# Reading a nanobody interface on a SUN domain

A methionine, with its long, flexible, sulfur-bearing side chain, marked the site studied here. It sat beside a phenylalanine on a strand of the target, a SUN domain-containing protein from Salmoninae (salmon, trout and their relatives), possibly represented by just one domain. The binder was a nanobody.

Target sequence: MTVALSHPVHVTHVTMEHISTAVSPTGHIDSAPKDFAVYGMTTDSEEGTLLGTFMFNQAGDPIQTFKLPNPNSVYRYVELRILSNWGHQDYTCVYRFRVHGQMPSA

Starting nanobody: QVQLVETGGGLVQPGGSLKLSCAASGSTSNIFSMGWYRQAPGKQRELVATMLRDIPLYSEDSVKGRFTISRDNAKNTVYLQMNSLKPEDTAVYYCNARAYTGTQQEYWGQGTQVTVSS

Structure prediction before any mutation:
């Protein structure tokens, strides 16, 4: 999944939101994302630069924010690659993915 | 608490190879990612490669073609095989580990110097 930013920014954080058990089709959260990687890009059609690796915790808050280890480069696009889920064999559910950043110096 | 110890750095000629090792000790069962960053003089520290669980991830294509990250789970050790080394690979290489203990935790090694020079 690729998010286009309205302006190139120093990407500092990402937020992953999962559907609660109350809205899950099965009443389970096995479809929650688990391991994921975040890539930054300057165009929407290129391979990105790996910005960080994270784990969404099934037992944690449904909204989790992750700090990028070294958020010094500027990107126009951010790609989310979900590499595993918490046990669902068919699909992974993401309610929302947000990118946070700071405007570069003019 | 996690402690990380890097070994394997050194001086090598262009085109040469090195293998870095990072051994983790302490509360290692909560580690979900282990990998390598590097920092060249006057540059920002940058991600090189990491093992996300058992999945190797590389920062960019130029690294992916020359570097290989691997792990030995029995030893809680991650390796970086660096081939076809170039002067621009000269940096201090830092081991990094990410763990979850209710919050995301990050640990760093002290670094090992890699110098690629003729």
């Amino acid at each position: 999944m690729t998010v286009a930013l309205s302006h190139p920014v120093h990407v500092t954080h990402v937020t992953m939101e999962h559907i609660s058990t109350a809205v899950s089709p099965t009443g389970h959260i096995d479809s929650a994302p688990k391991d994921f990687a975040v890539y930054g890009m300057t165009t929407d059609s290129e391979e990105g630069t790996l910005l960080g690796t994270f784990m969404f915790n099934q037992a944690g808050d449904p909204i989790q924010t992750f700090k990028l280890p070294n958020p010094n480069s500027v990107y126009r696009y951010v790609e989310l690659r979900i590499l595993s889920n918490w046990g669902h064999q068919d699909y992974t559910c993401v309610y929302r993915f947000r990118v946070h950043g700071q405007m570069p110096s003019a | 608490q996690v402690q990380l110890v890097e070994t394997g750095g050194g001086l090598v000629q262009p085109g040469g190879s090195l293998k870095l090792s990072c051994a983790a000790s302490g509360s290692t069962s909560n580690i979900f990612s282990m990998g390598w960053y590097r920092q060249a003089p006057g540059k920002q520290r940058e991600l090189v490669a990491t093992m996300l669980r058992d999945i190797p991830l590389y920062s960019e294509d130029s690294v992916k073609g020359r570097f290989t990250i691997s792990r030995d789970n029995a030893k809680n050790t991650v390796y970086l095989q660096m081939n076809s080394l170039k002067p621009e690979d000269t940096a201090v290489y830092y081991c990094n580990a990410r763990a979850y203990t209710g919050t995301q935790q990050e640990y760093w090694g002290q670094g090992t110097q890699v110098t690629v020079s003729s």

Nothing was measured at the bench: all structures and effects on binding were model predictions. Residues were numbered sequentially along each chain, not by an antibody scheme. At each step, a script mutated the incumbent, the best design so far, and the variant was compared with it.

## Step 1: Y100L

Tyr100, in the binder's CDR3, lay against target Met55 and Asn57 and hydrogen-bonded to the latter. With Y100L, the target was predicted to be held more tightly, and the variant became the incumbent.

Leucine kept the packing but gave up the hydrogen bond, while the backbone of binder Gly102 formed one with Asn57. The smaller side chain may have let the loop settle closer.

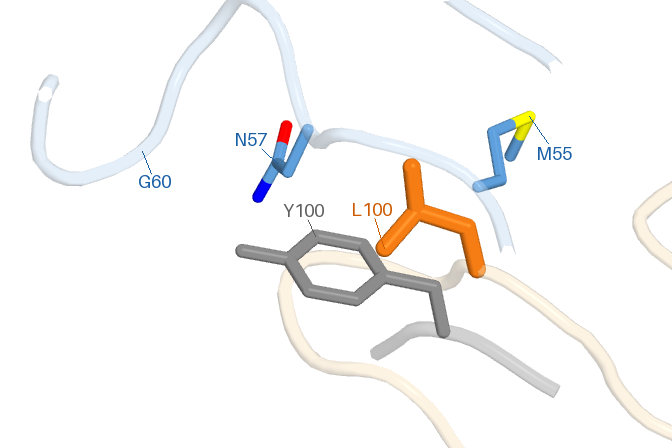
Y100L beside target Met55, Asn57 and Gly60, with the old side chain gray, the new one orange and target residues blue. The close-ups each come from a single predicted structure, whose polar contacts are dashed; some don't hold up in repeat predictions, and the text doesn't count them.

## Step 2: L52T and Y58G

In CDR2, Leu52 rested on target Asp35, Phe36, Thr53 and Leu83, while Tyr58 only grazed target Tyr39 and Leu50. The model's reading of this pair was a probable large loss in affinity.

No reliable binding arrangement emerged. Threonine offered less nonpolar surface than leucine, and glycine could have loosened the backbone, so either might have been responsible.

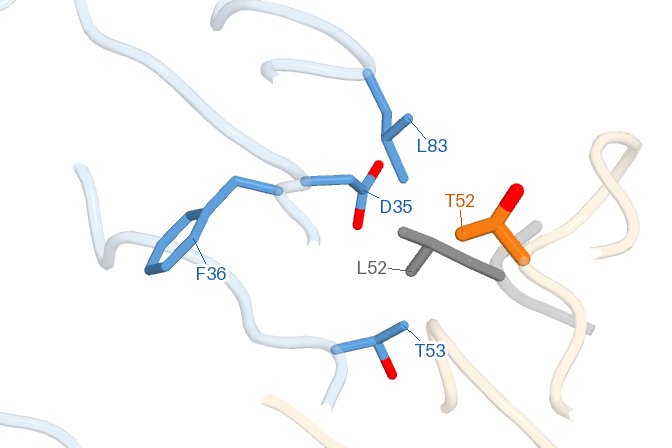
L52T with target Asp35, Phe36, Thr53 and Leu83.

## Step 3: Y58L and Q104S

Binder Tyr58 was again a marginal contact, whereas Gln104 hydrogen-bonded to the backbone of target Met55 and leaned on Phe66. Together, the mutations rendered the binder far less sticky in the prediction.

The variant could not be placed with confidence. Serine was probably too short to reach glutamine's partners, although Tyr58 might also have supported the binder's own structure.

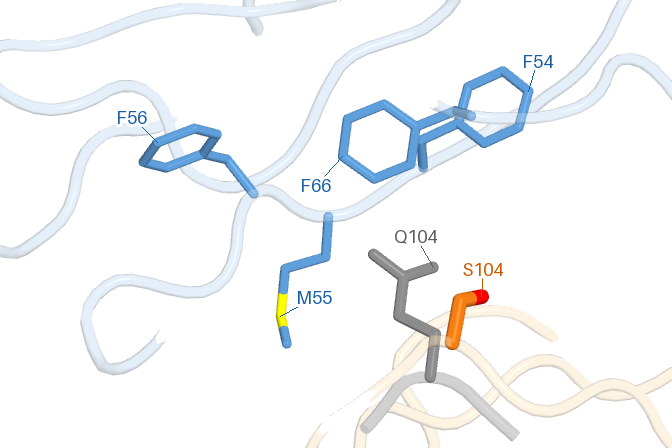
Q104S with target Phe54, Met55, Phe56 and Phe66.

## Step 4: F32Y and G102P

Phe32, in CDR1, packed against target Phe54 and Met55, and binder Gly102 made its backbone bond to Asn57. Predicted affinity after these mutations stood above the incumbent's, and both were carried forward.

Tyr32 preserved the ring contacts, while Pro102 had no lasting partner. Binder Leu52 traded Phe36 and Leu83 for Phe54, Arg53 picked up target Lys34 and Met55, and Ser33 lost its bond to Thr53. Proline may have stiffened CDR3, but neither mutation could be credited alone.

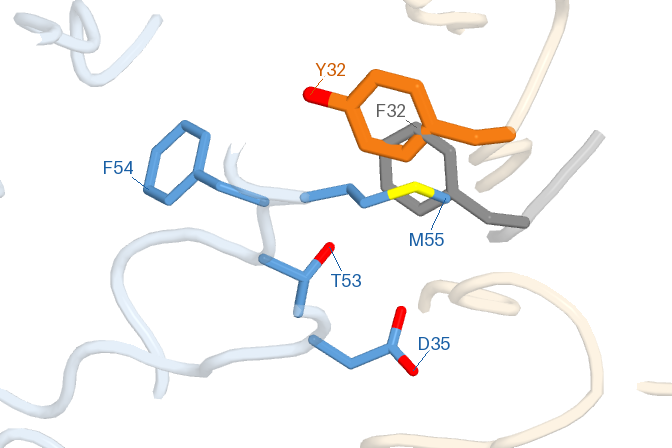
F32Y with target Asp35, Thr53, Phe54 and Met55.

## Step 5: L57H and R98I

Binder Leu57 touched target Thr53, while Arg98 lay on Phe54 and hydrogen-bonded to the backbone of Lys67. Had this pair been adopted, the modelled grip would have been weaker.

Both replacements kept their packing partners, but isoleucine could not supply arginine's hydrogen bond. Binder Arg53 and Ile55 also lost packing on target Asp35, and Ile55 left Leu83. A new bond from framework Gln44 to target Asn72 apparently did not compensate.

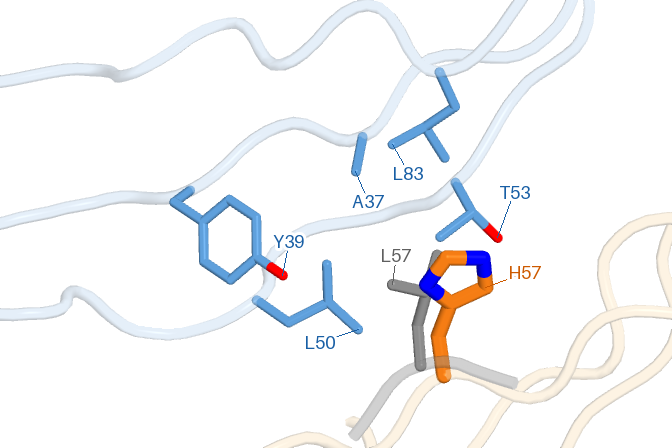
L57H with target Ala37, Tyr39, Leu50, Thr53 and Leu83.

## Step 6: Y32Q and Y58T

Binder Tyr32 covered target Phe54 and Met55, and Tyr58 brushed Leu50. The computed verdict was a probable steep drop in affinity.

No convincing complex was found. Glutamine lacked a ring for that nonpolar patch, a plausible cause, but the simultaneous loss of Tyr58 prevented a clean assignment.

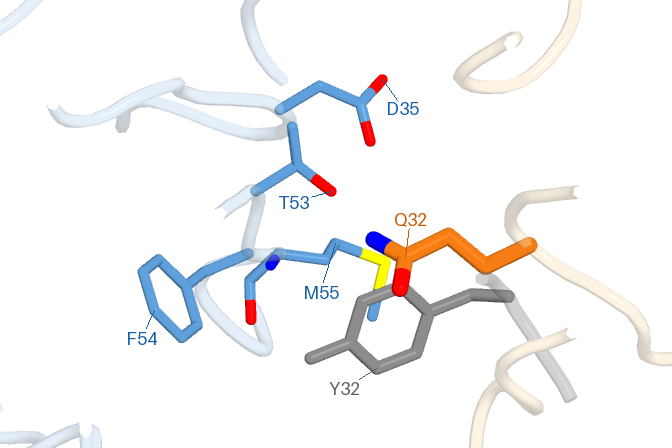
Y32Q with target Asp35, Thr53, Phe54 and Met55.

## Step 7: L57F and L100S

Binder Leu57 contacted only target Thr53, and Leu100 sat against Met55 and Asn57. These mutations made the modelled binder stickier, and both entered the incumbent.

Phe57 spread across target Ala37, Leu50, Thr53 and Leu83, a largely nonpolar surface suited to a broad ring. Ser100 left Met55 but hydrogen-bonded to Asn57, which Pro102 now also touched. Binder Ser33 regained its bond to Thr53 and Gln44 reached Asn70, while Leu52 and Arg53 shed the packing acquired in step 4. Either mutation, or both, could have supplied the gain.

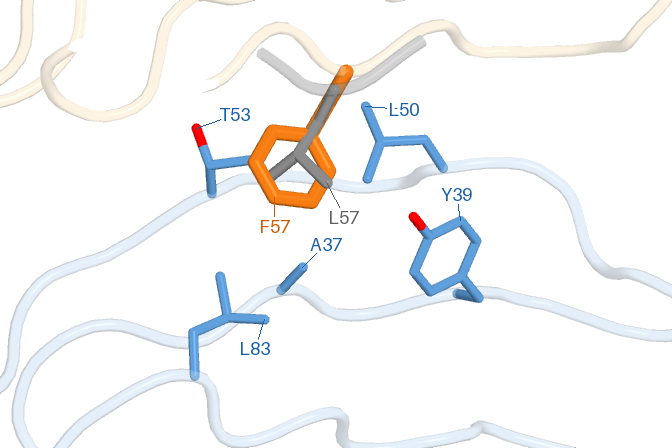
L57F with target Ala37, Tyr39, Leu50, Thr53 and Leu83.

## Step 8: R53P and S59Y

Binder Arg53 formed a salt bridge with target Asp35, despite the like charge of nearby Lys34. Binder Ser59 was hydrogen-bonded to target Leu50, backbone to backbone. Expected affinity after the two mutations fell far below the incumbent's.

The model found no dependable placement. Proline removed the charge and restricted the backbone, while tyrosine added bulk at a close approach between the chains. Either could have disrupted CDR2.

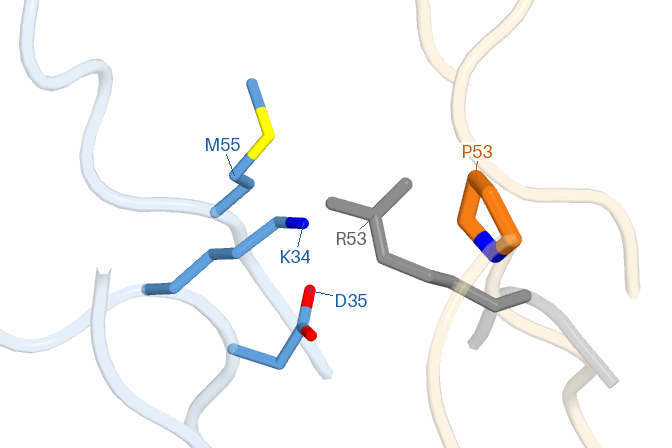
R53P with target Lys34, Asp35 and Met55.

## Step 9: T50K and L52S

Binder Thr50 packed and hydrogen-bonded with target Thr53, and Leu52 lay on Asp35 and Thr53. With both replaced, the target was predicted to be held far more weakly.

How this variant would sit remained unresolved. A long, charged lysine probably fitted poorly in threonine's place, and serine removed leucine's nonpolar bulk.

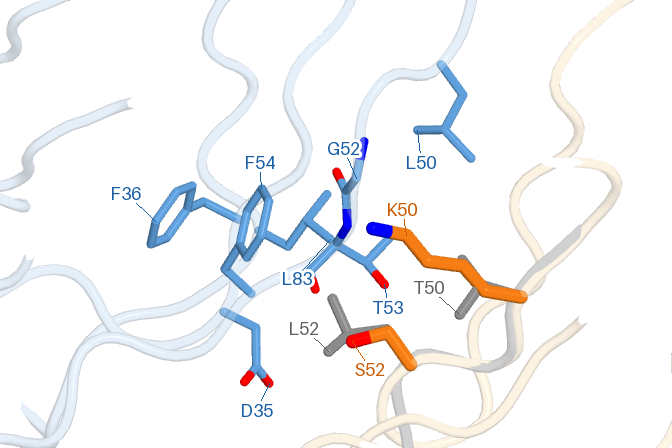
L52S and T50K laid onto the earlier design's pose, with target residues including Asp35, Thr53, Phe54 and Leu83.

## Step 10: F57T and E106Q

Binder Phe57 spanned target Ala37, Leu50, Thr53 and Leu83, whereas Glu106 scarcely met Lys67. The prediction pointed to a large loss in affinity.

No trustworthy arrangement resulted. Loss of the ring seemed the likelier cause, though neutralizing Glu106 could also have removed an attraction to the lysine.

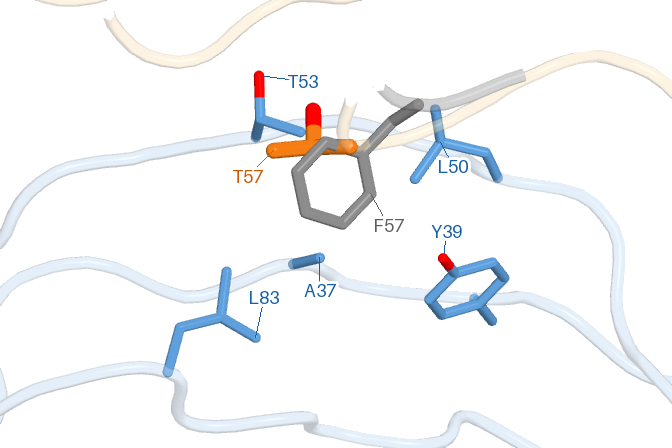
F57T laid onto the earlier design's pose, with target Ala37, Tyr39, Leu50, Thr53 and Leu83.

## Step 11: Y32K

Binder Tyr32, still resting on target Phe54 and Met55, was changed alone. Y32K left the binder much less sticky by the model's estimate.

The complex could no longer be modelled confidently, and here a single mutation was responsible. The patch seemingly preferred an aromatic ring to a flexible, charged chain, consistent with the glutamine variant in step 6.

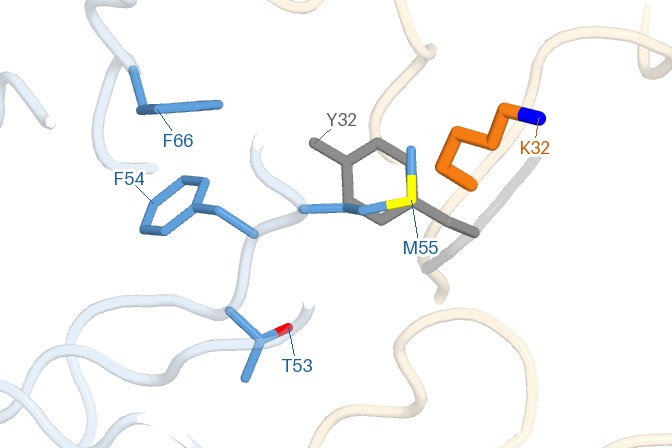
Y32K with target Thr53, Phe54, Met55 and Phe66.

## Step 12: S59F

Binder Ser59 shared its backbone hydrogen bond with target Leu50. Computed affinity after S59F stood below the incumbent's.

Phe59 made no persistent contact, and binder Thr50 lost its bond to Thr53. Gln44 rearranged its contacts, while Tyr32 and Arg45 bonded to the backbones of target Met55 and Pro69, respectively. Since phenylalanine could in principle make the same backbone bond as serine, the side chain probably acted by shifting the local fit.

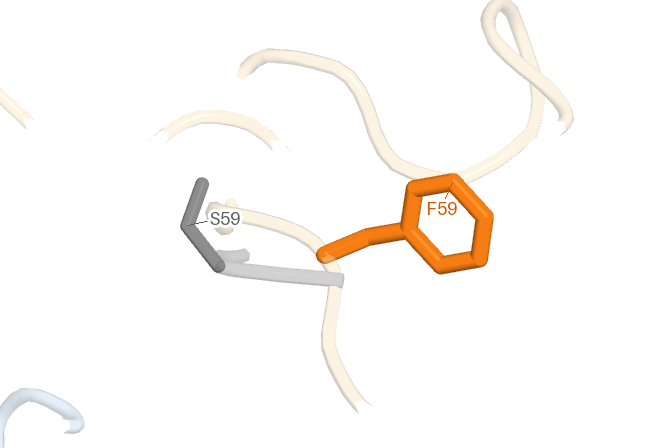
S59F, with the old binder laid onto the new pose and no target residue close enough to be drawn.

## Step 13: S33T and S59A

Binder Ser33 hydrogen-bonded to target Thr53, and Ser59 to the Leu50 backbone. Had these mutations been kept, the predicted hold would have been much weaker.

Thr33 retained its bond, but Ala59 only skimmed target Gly48, Thr49 and Leu50. Bonds from binder Thr50 and Gln44 vanished, although Tyr32 and Ser100 gained ones involving backbone atoms. Alanine was too small to blame on bulk, so serine's hydroxyl may have mattered. The contacts did not explain the size of the loss.

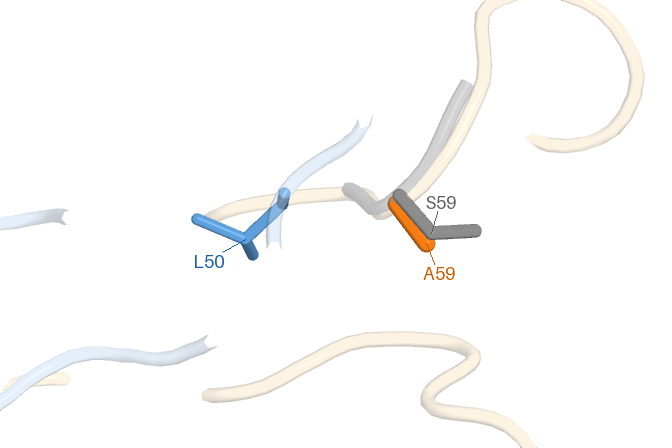
S59A with target Leu50.

## Step 14: S100D

Binder Ser100 touched and hydrogen-bonded to target Asn57. For S100D, the model indicated a probable large decline in affinity.

Aspartate kept the bond and reached Met55, but binder Pro102 lost its packing on Asn57 and Ala59, and Thr50 its bond to Thr53. Neutral residues of very different sizes had been accommodated here, so charge was the suspect: a carboxylate is costly to shield from water.

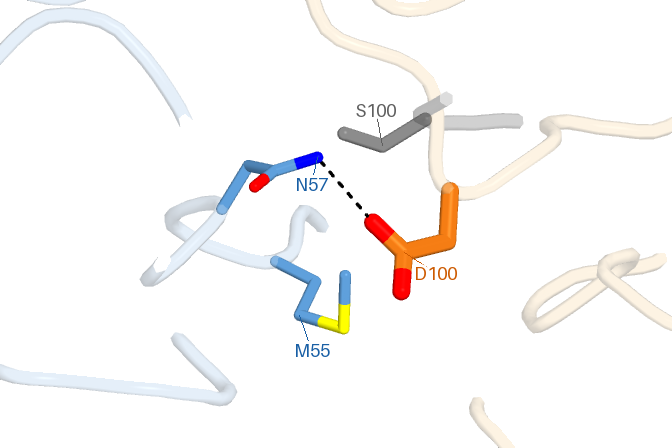
S100D with target Met55 and Asn57.

## Step 15: Y32F and R98N

Binder Tyr32 lay on target Phe54 and Met55, while Arg98 contacted Phe54 and the Lys67 backbone. The pair rendered the binder far less sticky in the calculation.

Phe32 kept the ring contacts, but Asn98 found no stable partner. Binder Gln44 lost its hold on Asn70 and Asn72, and Thr50 its bond to Thr53. Losing arginine's reach offered the simpler explanation, though the tyrosine hydroxyl could have contributed.

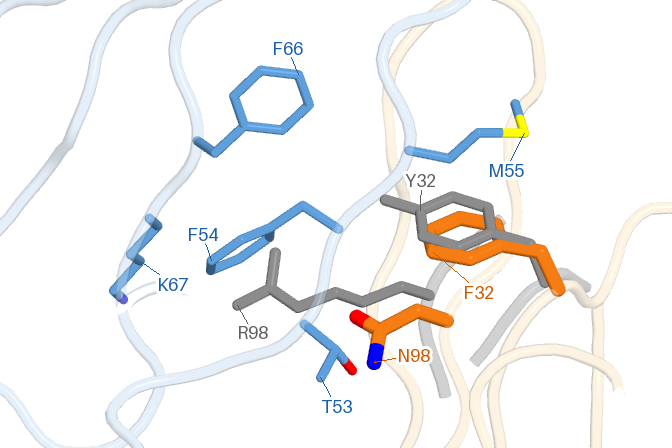
Y32F and R98N with target Thr53, Phe54, Met55, Phe66 and Lys67.

## Step 16: S100G and P102F

Binder Ser100 bonded to target Asn57, and Pro102 nestled against Asn57, Ala59 and Gly60. Modelled affinity after these mutations stood below the incumbent's.

Gly100 and Thr101 bonded to Asn57 through their backbones. Phe102 packed on target Gly60 and Asp61 and made a backbone bond with the latter, while binder Gln44 lost its bond to Asn72. Adding glycine and removing proline may have made CDR3 costlier to order, outweighing the new contacts.

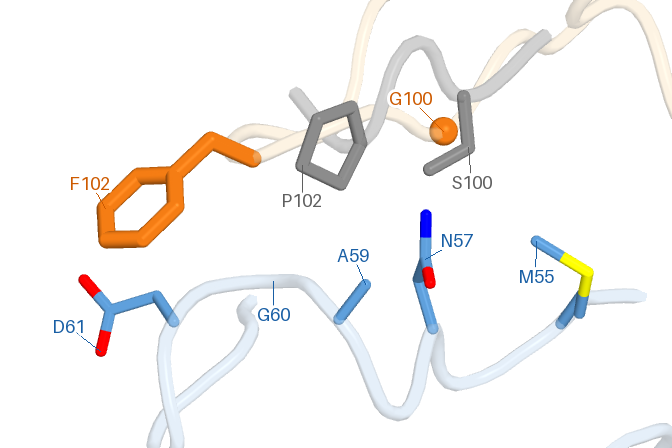
P102F and S100G with target Met55, Asn57, Ala59, Gly60 and Asp61.

## What the predictions favored

The best design was the incumbent from step 7, carrying F32Y, L57F, Y100S and G102P. It was predicted to bind far better than the start, with moderate confidence in its interface.

Final nanobody: QVQLVETGGGLVQPGGSLKLSCAASGSTSNIYSMGWYRQAPGKQRELVATMLRDIPFYSEDSVKGRFTISRDNAKNTVYLQMNSLKPEDTAVYYCNARASTPTQQEYWGQGTQVTVSS

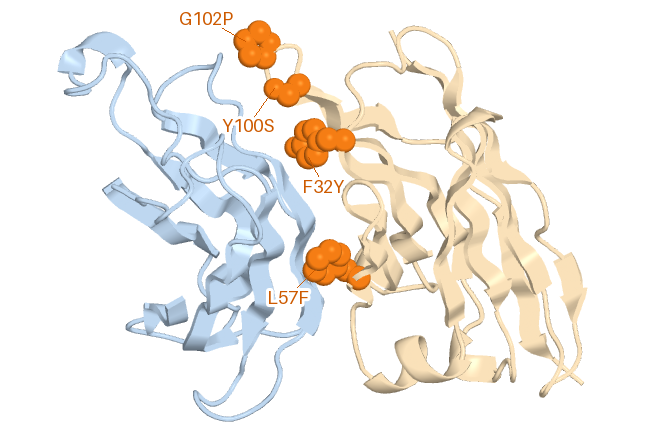
The whole final complex, with the target pale blue, the binder pale orange and side chains differing from the start shown as orange spheres.

The predictions favored aromatic cover for two target patches: binder Tyr32 over Phe54 and Met55, and Phe57 over Ala37, Leu50, Thr53 and Leu83. Between them, target Thr53 took hydrogen bonds from the small hydroxyl side chains of binder Ser33 and Thr50, with nonpolar Leu52 alongside. Binder Arg53 paired with target Asp35, and Ser59 met the Leu50 backbone.

In CDR3, the favored design used long hydrogen-bonding side chains, with Arg98 reaching the target's Lys67 backbone and Gln104 its Met55 backbone and Gln64. Near target Asn57, it placed neutral Ser100 and rigid Pro102.

The clearest things to avoid, each tested alone, were lysine at binder position 32, aspartate at 100 and phenylalanine at 59. Paired mutations also argued, less decisively, against shortening Leu52, Phe57, Arg98 or Gln104. Every variant lacking Tyr58 fared much worse as well, so the predictions favored keeping it, however little it touched the target.